Designing a minibinder against CheW

Our target is the chemotaxis protein CheW from Pseudomonadota, which couples chemoreceptors to the kinase CheA. The site is a largely hydrophobic surface of strands, loops and helical turns, with several charged side chains.

Here is the target: MAERVTEVYSLLVPLIDARLIIPRSCVAEVIGFQTPSEMTGAPPWYIGTVPWNGKAVPLVSFEGACGQMIPPASGRTRIVILHALGTRVEGGNFALISQGFPQLVRVSSDVVRPDNSRVFPERTPIICQIRMVNETPLVPDLERLEEMIADETSISA

And here is our starting binder, 90 residues long: SLRRYIRRLDRLARSGIPPSSRRFRDRAYEIFRDYADELEREYPGTARGRAARLLRRIADAFRRGRVRGLSLRDAFPYGLWLAFFLDLLQ

A model of the two together, with the target as the first chain:
Amino acid sequence: MAERVTEVYSLLVPLIDARLIIPRSCVAEVIGFQTPSEMTGAPPWYIGTVPWNGKAVPLVSFEGACGQMIPPASGRTRIVILHALGTRVEGGNFALISQGFPQLVRVSSDVVRPDNSRVFPERTPIICQIRMVNETPLVPDLERLEEMIADETSISA
Amino acid sequence: SLRRYIRRLDRLARSGIPPSSRRFRDRAYEIFRDYADELEREYPGTARGRAARLLRRIADAFRRGRVRGLSLRDAFPYGLWLAFFLDLLQ
């Protein structure tokens, strides 16, 4: 039986040795790198805050949130402002460090396959890995990441 | 199969019900809730089961009618996007 194949618009967010795939609709803006205001006592992945749209937005390293080394900033480094889905992140936005400008892609079942070659620890903010042509991006668990951010903001308050 | 939830979401999206209406919100809530419930039941302790928390967050946004950052208009395509990738994991 034929089923309608739904195309979904996504952004590939470049990290140092990986790519995240996220829905287009959750990105508010991509801005150039700025030195964040550090938070005393925060874990390394909670880098600090950056000014955006009249507020201080939490800036985090996805690699750091996964327990990996945090890449140093470079001329390619960008800040990707995301809309929080939940209510726990103050102000409704948070941000990721990326190593380049996100790439818009249209995704259908014809071009994407599951990639079960990796298993991710339960607390890691990753849902799964997928396979697209010559790359294997990660589908992040943005609810888990928002929870991690909110927990750290509470502790620091 | 979990593919039925994608079909229900697609049918809702094509229904002509205005996305801003209570009727749309109630239907979206029911679909995302039912999907999250099934993921938790069928795939406990897996990445799929953990993703149920995100689907439940999306369902709760429709039930309450409010979100902080992401608008309800943008939350539905996010949920459909997530459902698409979760279906691929089967």

All the structures and outcomes we discuss are computed predictions, untested by experiment. Each trial mutates the best binder so far, which we call the reference.

Trial 1. We begin with Phe84 to Ala, in binder helix 4, where the ring rests on target Val8, Val107, Ser108 and Ser109. The modeled complex suggests essentially unchanged binding, so the reference stays. Alanine only grazes target Thr6, so the ring appears dispensable here.

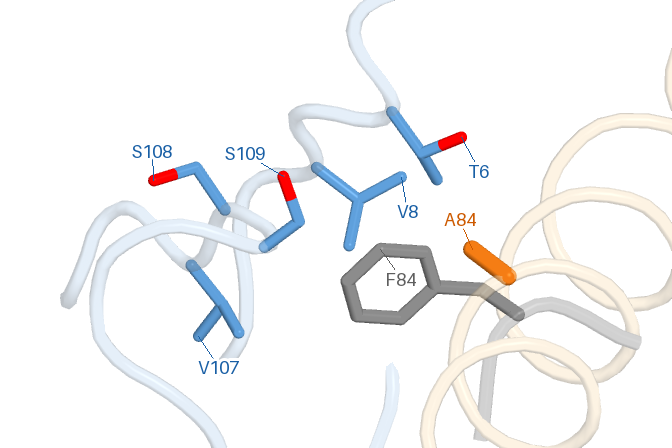
Phe84 to Ala, with the old side chain gray, the new one orange, and target residues including Val8 and Val107 blue. Each close-up shows one of several predicted models, with close polar atoms joined by dashes; some don't hold up in repeat predictions, and the text doesn't count them.

Trial 2. Next come Arg68 to Pro and Leu70 to Phe in a loop, and Leu89 to Val in helix 4. The originals touch target Thr87, His83 through Leu85, and Cys128, respectively. This variant is predicted to bind about as strongly as the reference, which we keep. Phe70 adds target Cys26 but loses a backbone hydrogen bond with Ala84, perhaps an even trade.

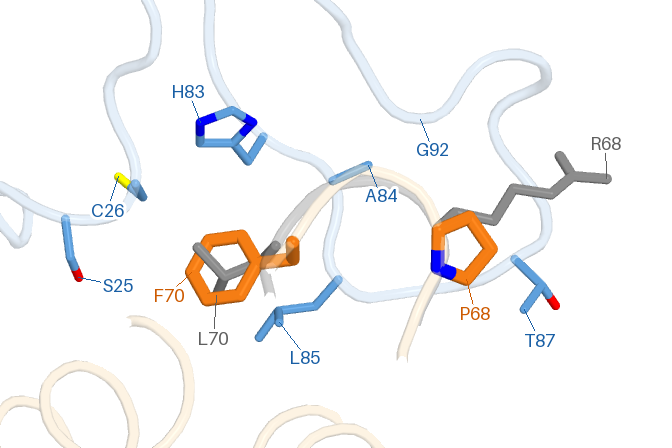
Leu70 to Phe and Arg68 to Pro, near target His83, Leu85 and Thr87.

Trial 3. Asp74 to Glu lengthens a helix 4 residue that touches target Ser25 and makes a backbone hydrogen bond to it. With glutamate in place, modeled engagement roughly matches the reference, which stands. The hydrogen bond and charge survive, which may suffice.

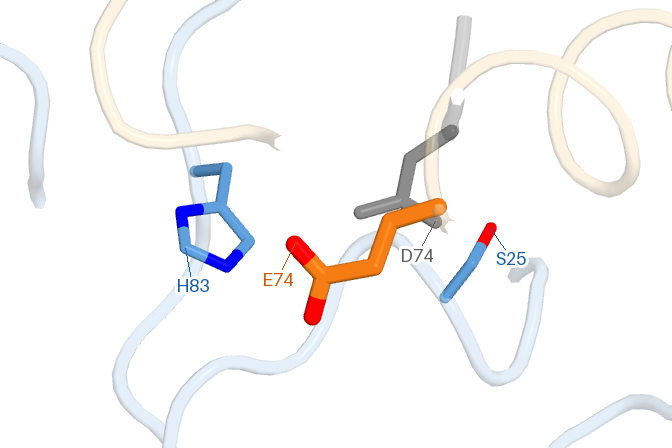
Asp74 to Glu, beside target Ser25 and His83.

Trial 4. Gly69 to Leu alters a loop residue that brushes target His83, Ala84 and Gly92. Predicted binding comes out far weaker than for the reference. No reliable pose emerges; the loop may need glycine's small size or backbone freedom.

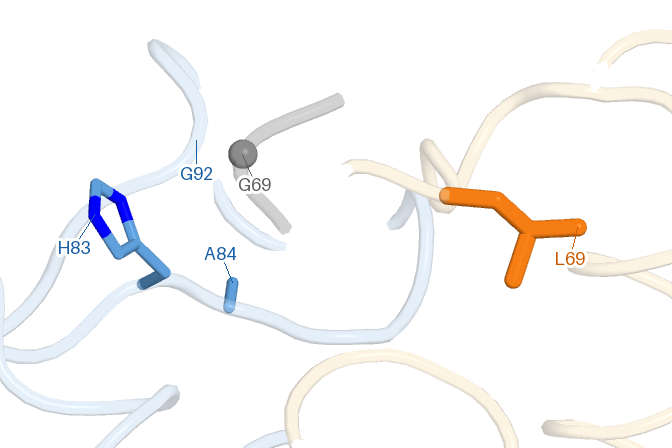
Gly69 to Leu, overlaid on the earlier pose, near target His83, Ala84 and Gly92.

Trial 5. We combine Arg7 to Glu in helix 1 with Leu82 to Ala and Phe85 to Ser in helix 4. Arg7 has no steady contact, Leu82 grazes target Ile127, and Phe85 meets target Val8, Ile21, Val107 and Ile130. The model suggests greatly loosened binding and cannot place the binder confidently. Losing Phe85's hydrophobic packing is a plausible cause, though no mutation is isolated.

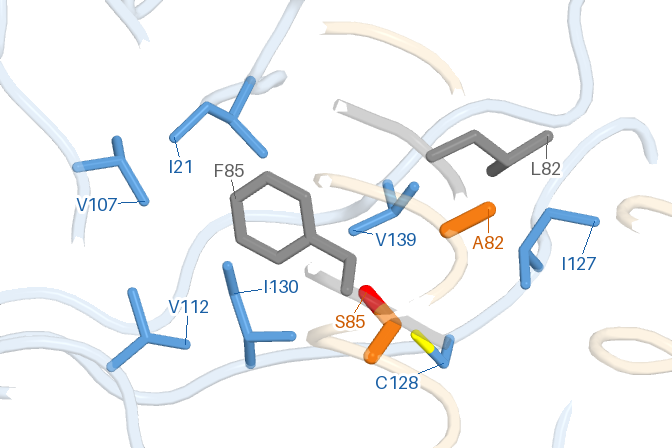
Phe85 to Ser and Leu82 to Ala, near target Ile21, Ile127 and Ile130.

Trial 6. Now consider Trp81 to Val, in helix 4. The tryptophan lies against target Val8, Ile21, Ile22, Pro23 and Val139, and hydrogen bonds to Ser10. In this variant, predicted binding is much weaker than in the reference. The pose becomes uncertain, probably because valine cannot fill the space.

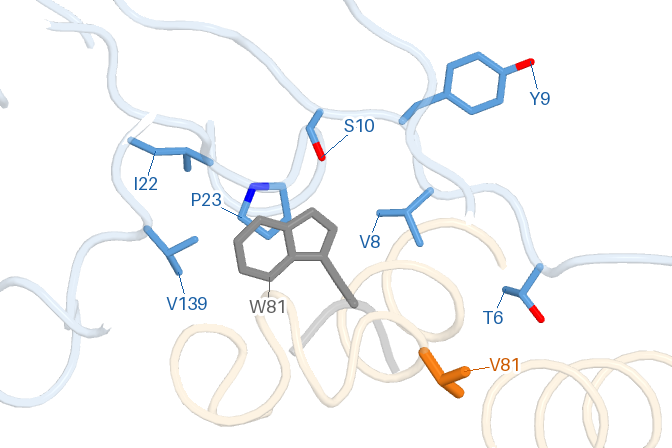
Trp81 to Val, among target Val8, Ser10 and Pro23.

Trial 7. Leu88 to Met changes a helix 4 contact with target Ser109 and Val112. With methionine in place, the target is predicted to be engaged about as well, and we keep the reference. Met88 retains Val112, suggesting that another hydrophobic chain can serve.

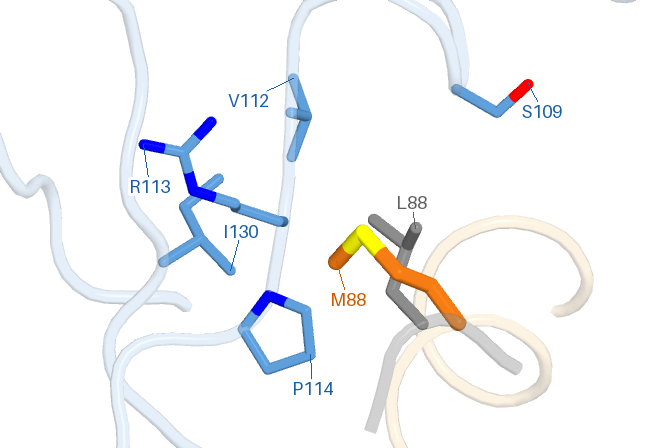
Leu88 to Met, beside target Ser109 and Val112.

Trial 8. Arg50 to Met, in helix 3, replaces a side chain lightly touching target Glu122, Ile126 and Asp141. Computed binding comes out weaker than for the reference. Methionine still brushes both acids, but presumably misses arginine's attraction to their negative charges.

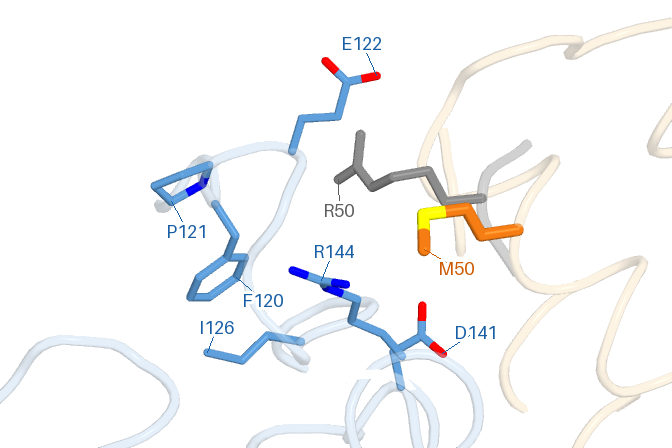
Arg50 to Met, near target Glu122 and Asp141.

Trial 9. We try Arg66 to Tyr and Arg68 to Ile in the loop, with Trp81 to Ile. Arg66 has no steady partner, Arg68 touches target Thr87, and Trp81 occupies its hydrophobic patch. Modeling suggests far looser binding than for the reference. No dependable pose remains, and trial 6 makes the tryptophan our main suspect.

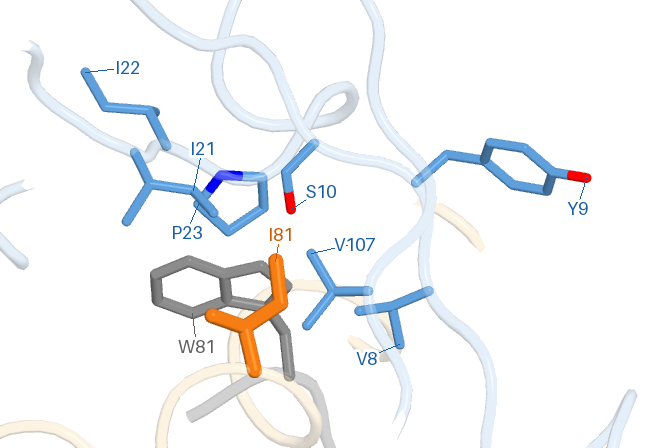
Trp81 to Ile, among target Val8, Ile21 and Pro23.

Trial 10. Trp81 to Phe offers a different aromatic ring to that patch around target Val8 and Pro23. In this variant, expected binding is far weaker than in the reference. The binder has no convincing placement, so aromatic character alone seems insufficient.

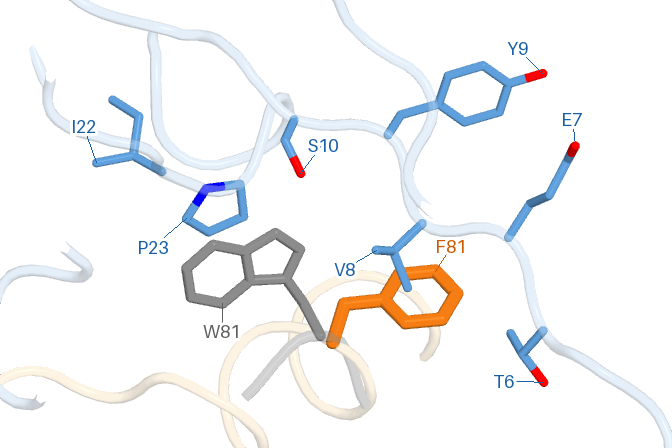
Trp81 to Phe, overlaid on the earlier pose, near target Val8, Ser10 and Pro23.

Trial 11. Leu54 to Ile reshapes a helix 3 residue resting on target Leu85. With isoleucine in place, the target is engaged far better in the prediction, and this becomes our reference. Ile54 touches the same Leu85, so the contacts do not explain the gain.

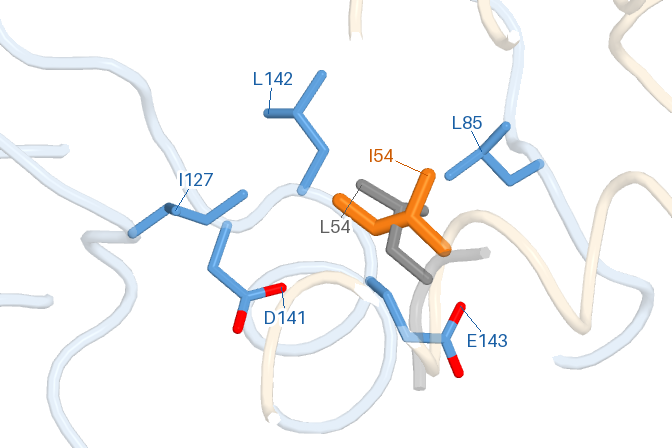
Leu54 to Ile, near target Leu85, Ile127 and Glu143.

Trial 12. Next are Arg50 to Ala and Arg57 to Phe in helix 3, with Leu80 to Gly in helix 4. Arg50 touches target Glu122, Arg57 meets target Leu85 and forms a salt bridge with Glu143, and Leu80 touches target Val5. Predicted binding comes out far weaker, without a reliable pose. Lost charge pairing and a helix destabilized by glycine could both contribute.

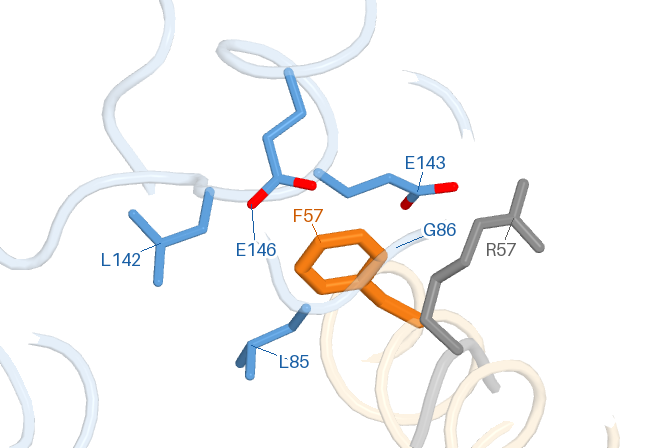
Arg57 to Phe, beside target Leu85 and Glu143.

Trial 13. We combine Ala47 to Ile in helix 3, Val67 to Trp in the loop, and Phe84 to Tyr. Ala47 touches target Ile127, Val67 has no steady contact, and Phe84 covers target Thr6, Val8, Val107 and Ser108. The modeled complex suggests much looser binding. Ile47 keeps its contact, while Trp67, Tyr84 and binder Arg50 gain hydrogen bonds to the target backbone. Binder Phe85 loses target Val8, so added bulk may disturb the fit, but we cannot single out one mutation.

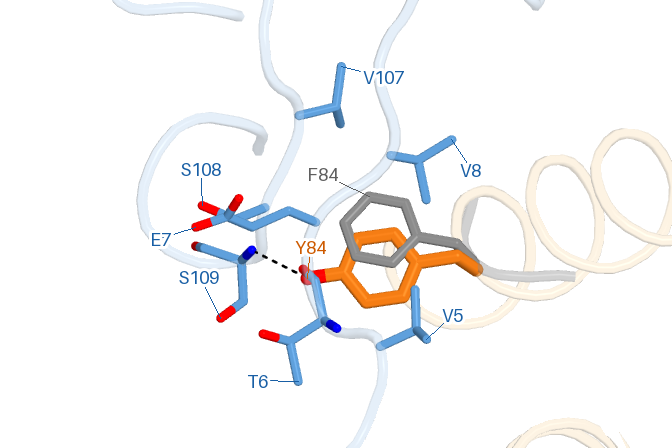
Phe84 to Tyr, near target Val107, Ser108 and Ser109.

Trial 14. Now come Asp10 to Arg in helix 1, Arg48 to His in helix 3, and Leu70 to Met. Asp10 touches target Val5, Arg48 has no steady partner, and Leu70 lies along target His83 through Leu85. In this variant, predicted binding is stronger, and we carry all three forward. Met70 adds target Cys26 and, unlike Phe70 earlier, keeps the backbone bond with Ala84. Arg10 and His48 make no lasting contacts. Binder Arg50 gains the same hydrogen bonds as in trial 13, so these alone guarantee nothing. Met70 may help, but the credit remains unassigned.

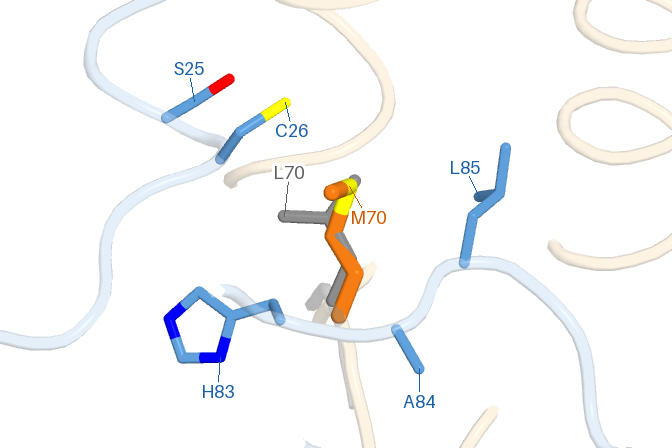
Leu70 to Met, beside target Cys26, His83 and Ala84.

Trial 15. Ala75 to Glu changes a helix 4 residue just within reach of target Leu85. With glutamate in place, modeled engagement is far worse than for the reference. Glu75 finds no steady partner, and binder Arg57 and Ile58 lose target Leu85. A larger, charged group probably suits this hydrophobic neighborhood poorly.

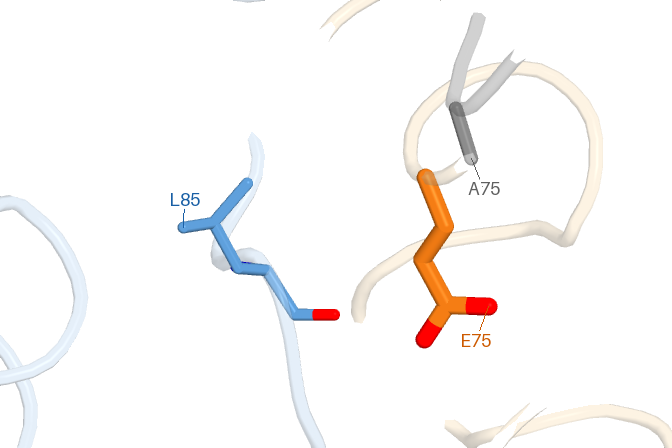
Ala75 to Glu, near target Leu85.

Trial 16. Asp74 to His revisits the contact with target Ser25. Computed binding comes out far weaker than for the reference. The pose shifts, and His74 meets target His83 while losing the Ser25 hydrogen bond. Since glutamate was tolerated earlier, this position may prefer an acid.

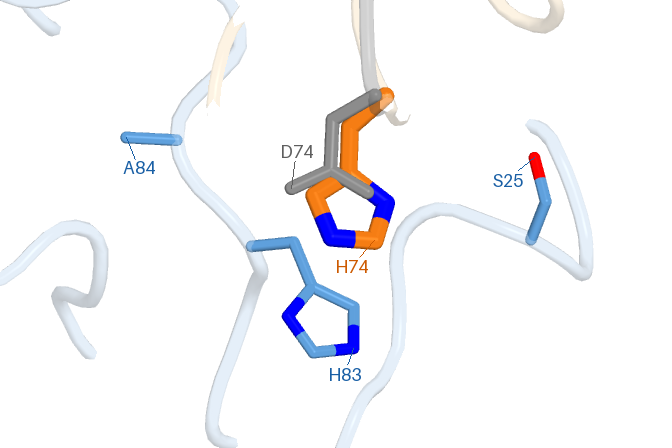
Asp74 to His, with the old binder overlaid on the new pose, near target Ser25 and His83.

Trial 17. Trp81 to Tyr replaces the ring that spans the hydrophobic patch and bonds to target Ser10. The modeled complex suggests greatly loosened binding. Tyrosine keeps target Val8 and Pro23 and bonds to the Ile21 backbone, but loses Ser10, Ile22 and Val139. Like the other replacements, it apparently cannot match tryptophan's breadth and hydrogen bond geometry.

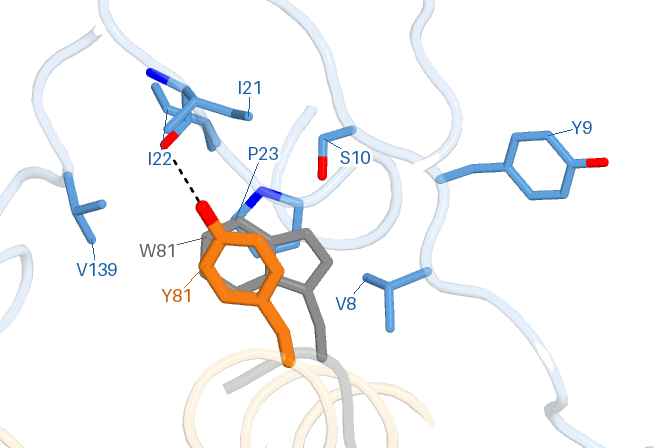
Trp81 to Tyr, among target Ser10, Ile21 and Pro23.

Trial 18. Ala47 to Val enlarges the helix 3 contact with target Ile127. In this variant, predicted binding is about as strong as in the reference, which stays. Valine keeps that contact, suggesting room for modest growth without clear benefit.

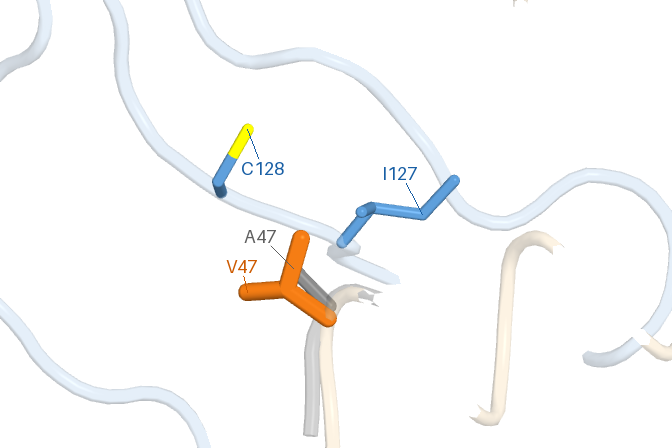
Ala47 to Val, beside target Ile127 and Cys128.

The best design overall is therefore that of trial 14, carrying Asp10 to Arg, Arg48 to His, Leu54 to Ile and Leu70 to Met. Its interface is modeled confidently, and it is predicted to bind far better than the start.

Here is its sequence: SLRRYIRRLRRLARSGIPPSSRRFRDRAYEIFRDYADELEREYPGTAHGRAARILRRIADAFRRGRVRGMSLRDAFPYGLWLAFFLDLLQ

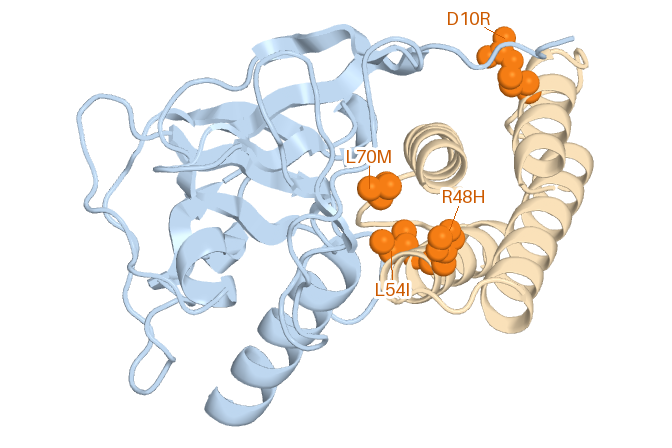
The final complex, with the target pale blue, the binder pale orange, and side chains that differ from the start as orange spheres.

So what does CheW want from a binder? In helix 4, the predictions favor tryptophan at position 81, covering the patch around target Ile21 and Pro23 and bonding to Ser10. They also favor an acid at 74, alanine over glutamate at 75, and probably a large hydrophobic residue at 85. Position 84 tolerates alanine, and 88 methionine.

In helix 3, they favor isoleucine at 54 and arginine at 50. Binder Arg50, Arg53 and Arg57 pair with the target's acidic Asp141, Glu143 and Glu147, though only Arg50 is tested alone. In the binder's loop, they favor Gly69, with Met70 plausibly helping through packing and its backbone bond to target Ala84.

The predictions argue against replacing binder Trp81, even with another aromatic, and against leucine at 69, histidine at 74, or removing positive charge opposite the target's acids.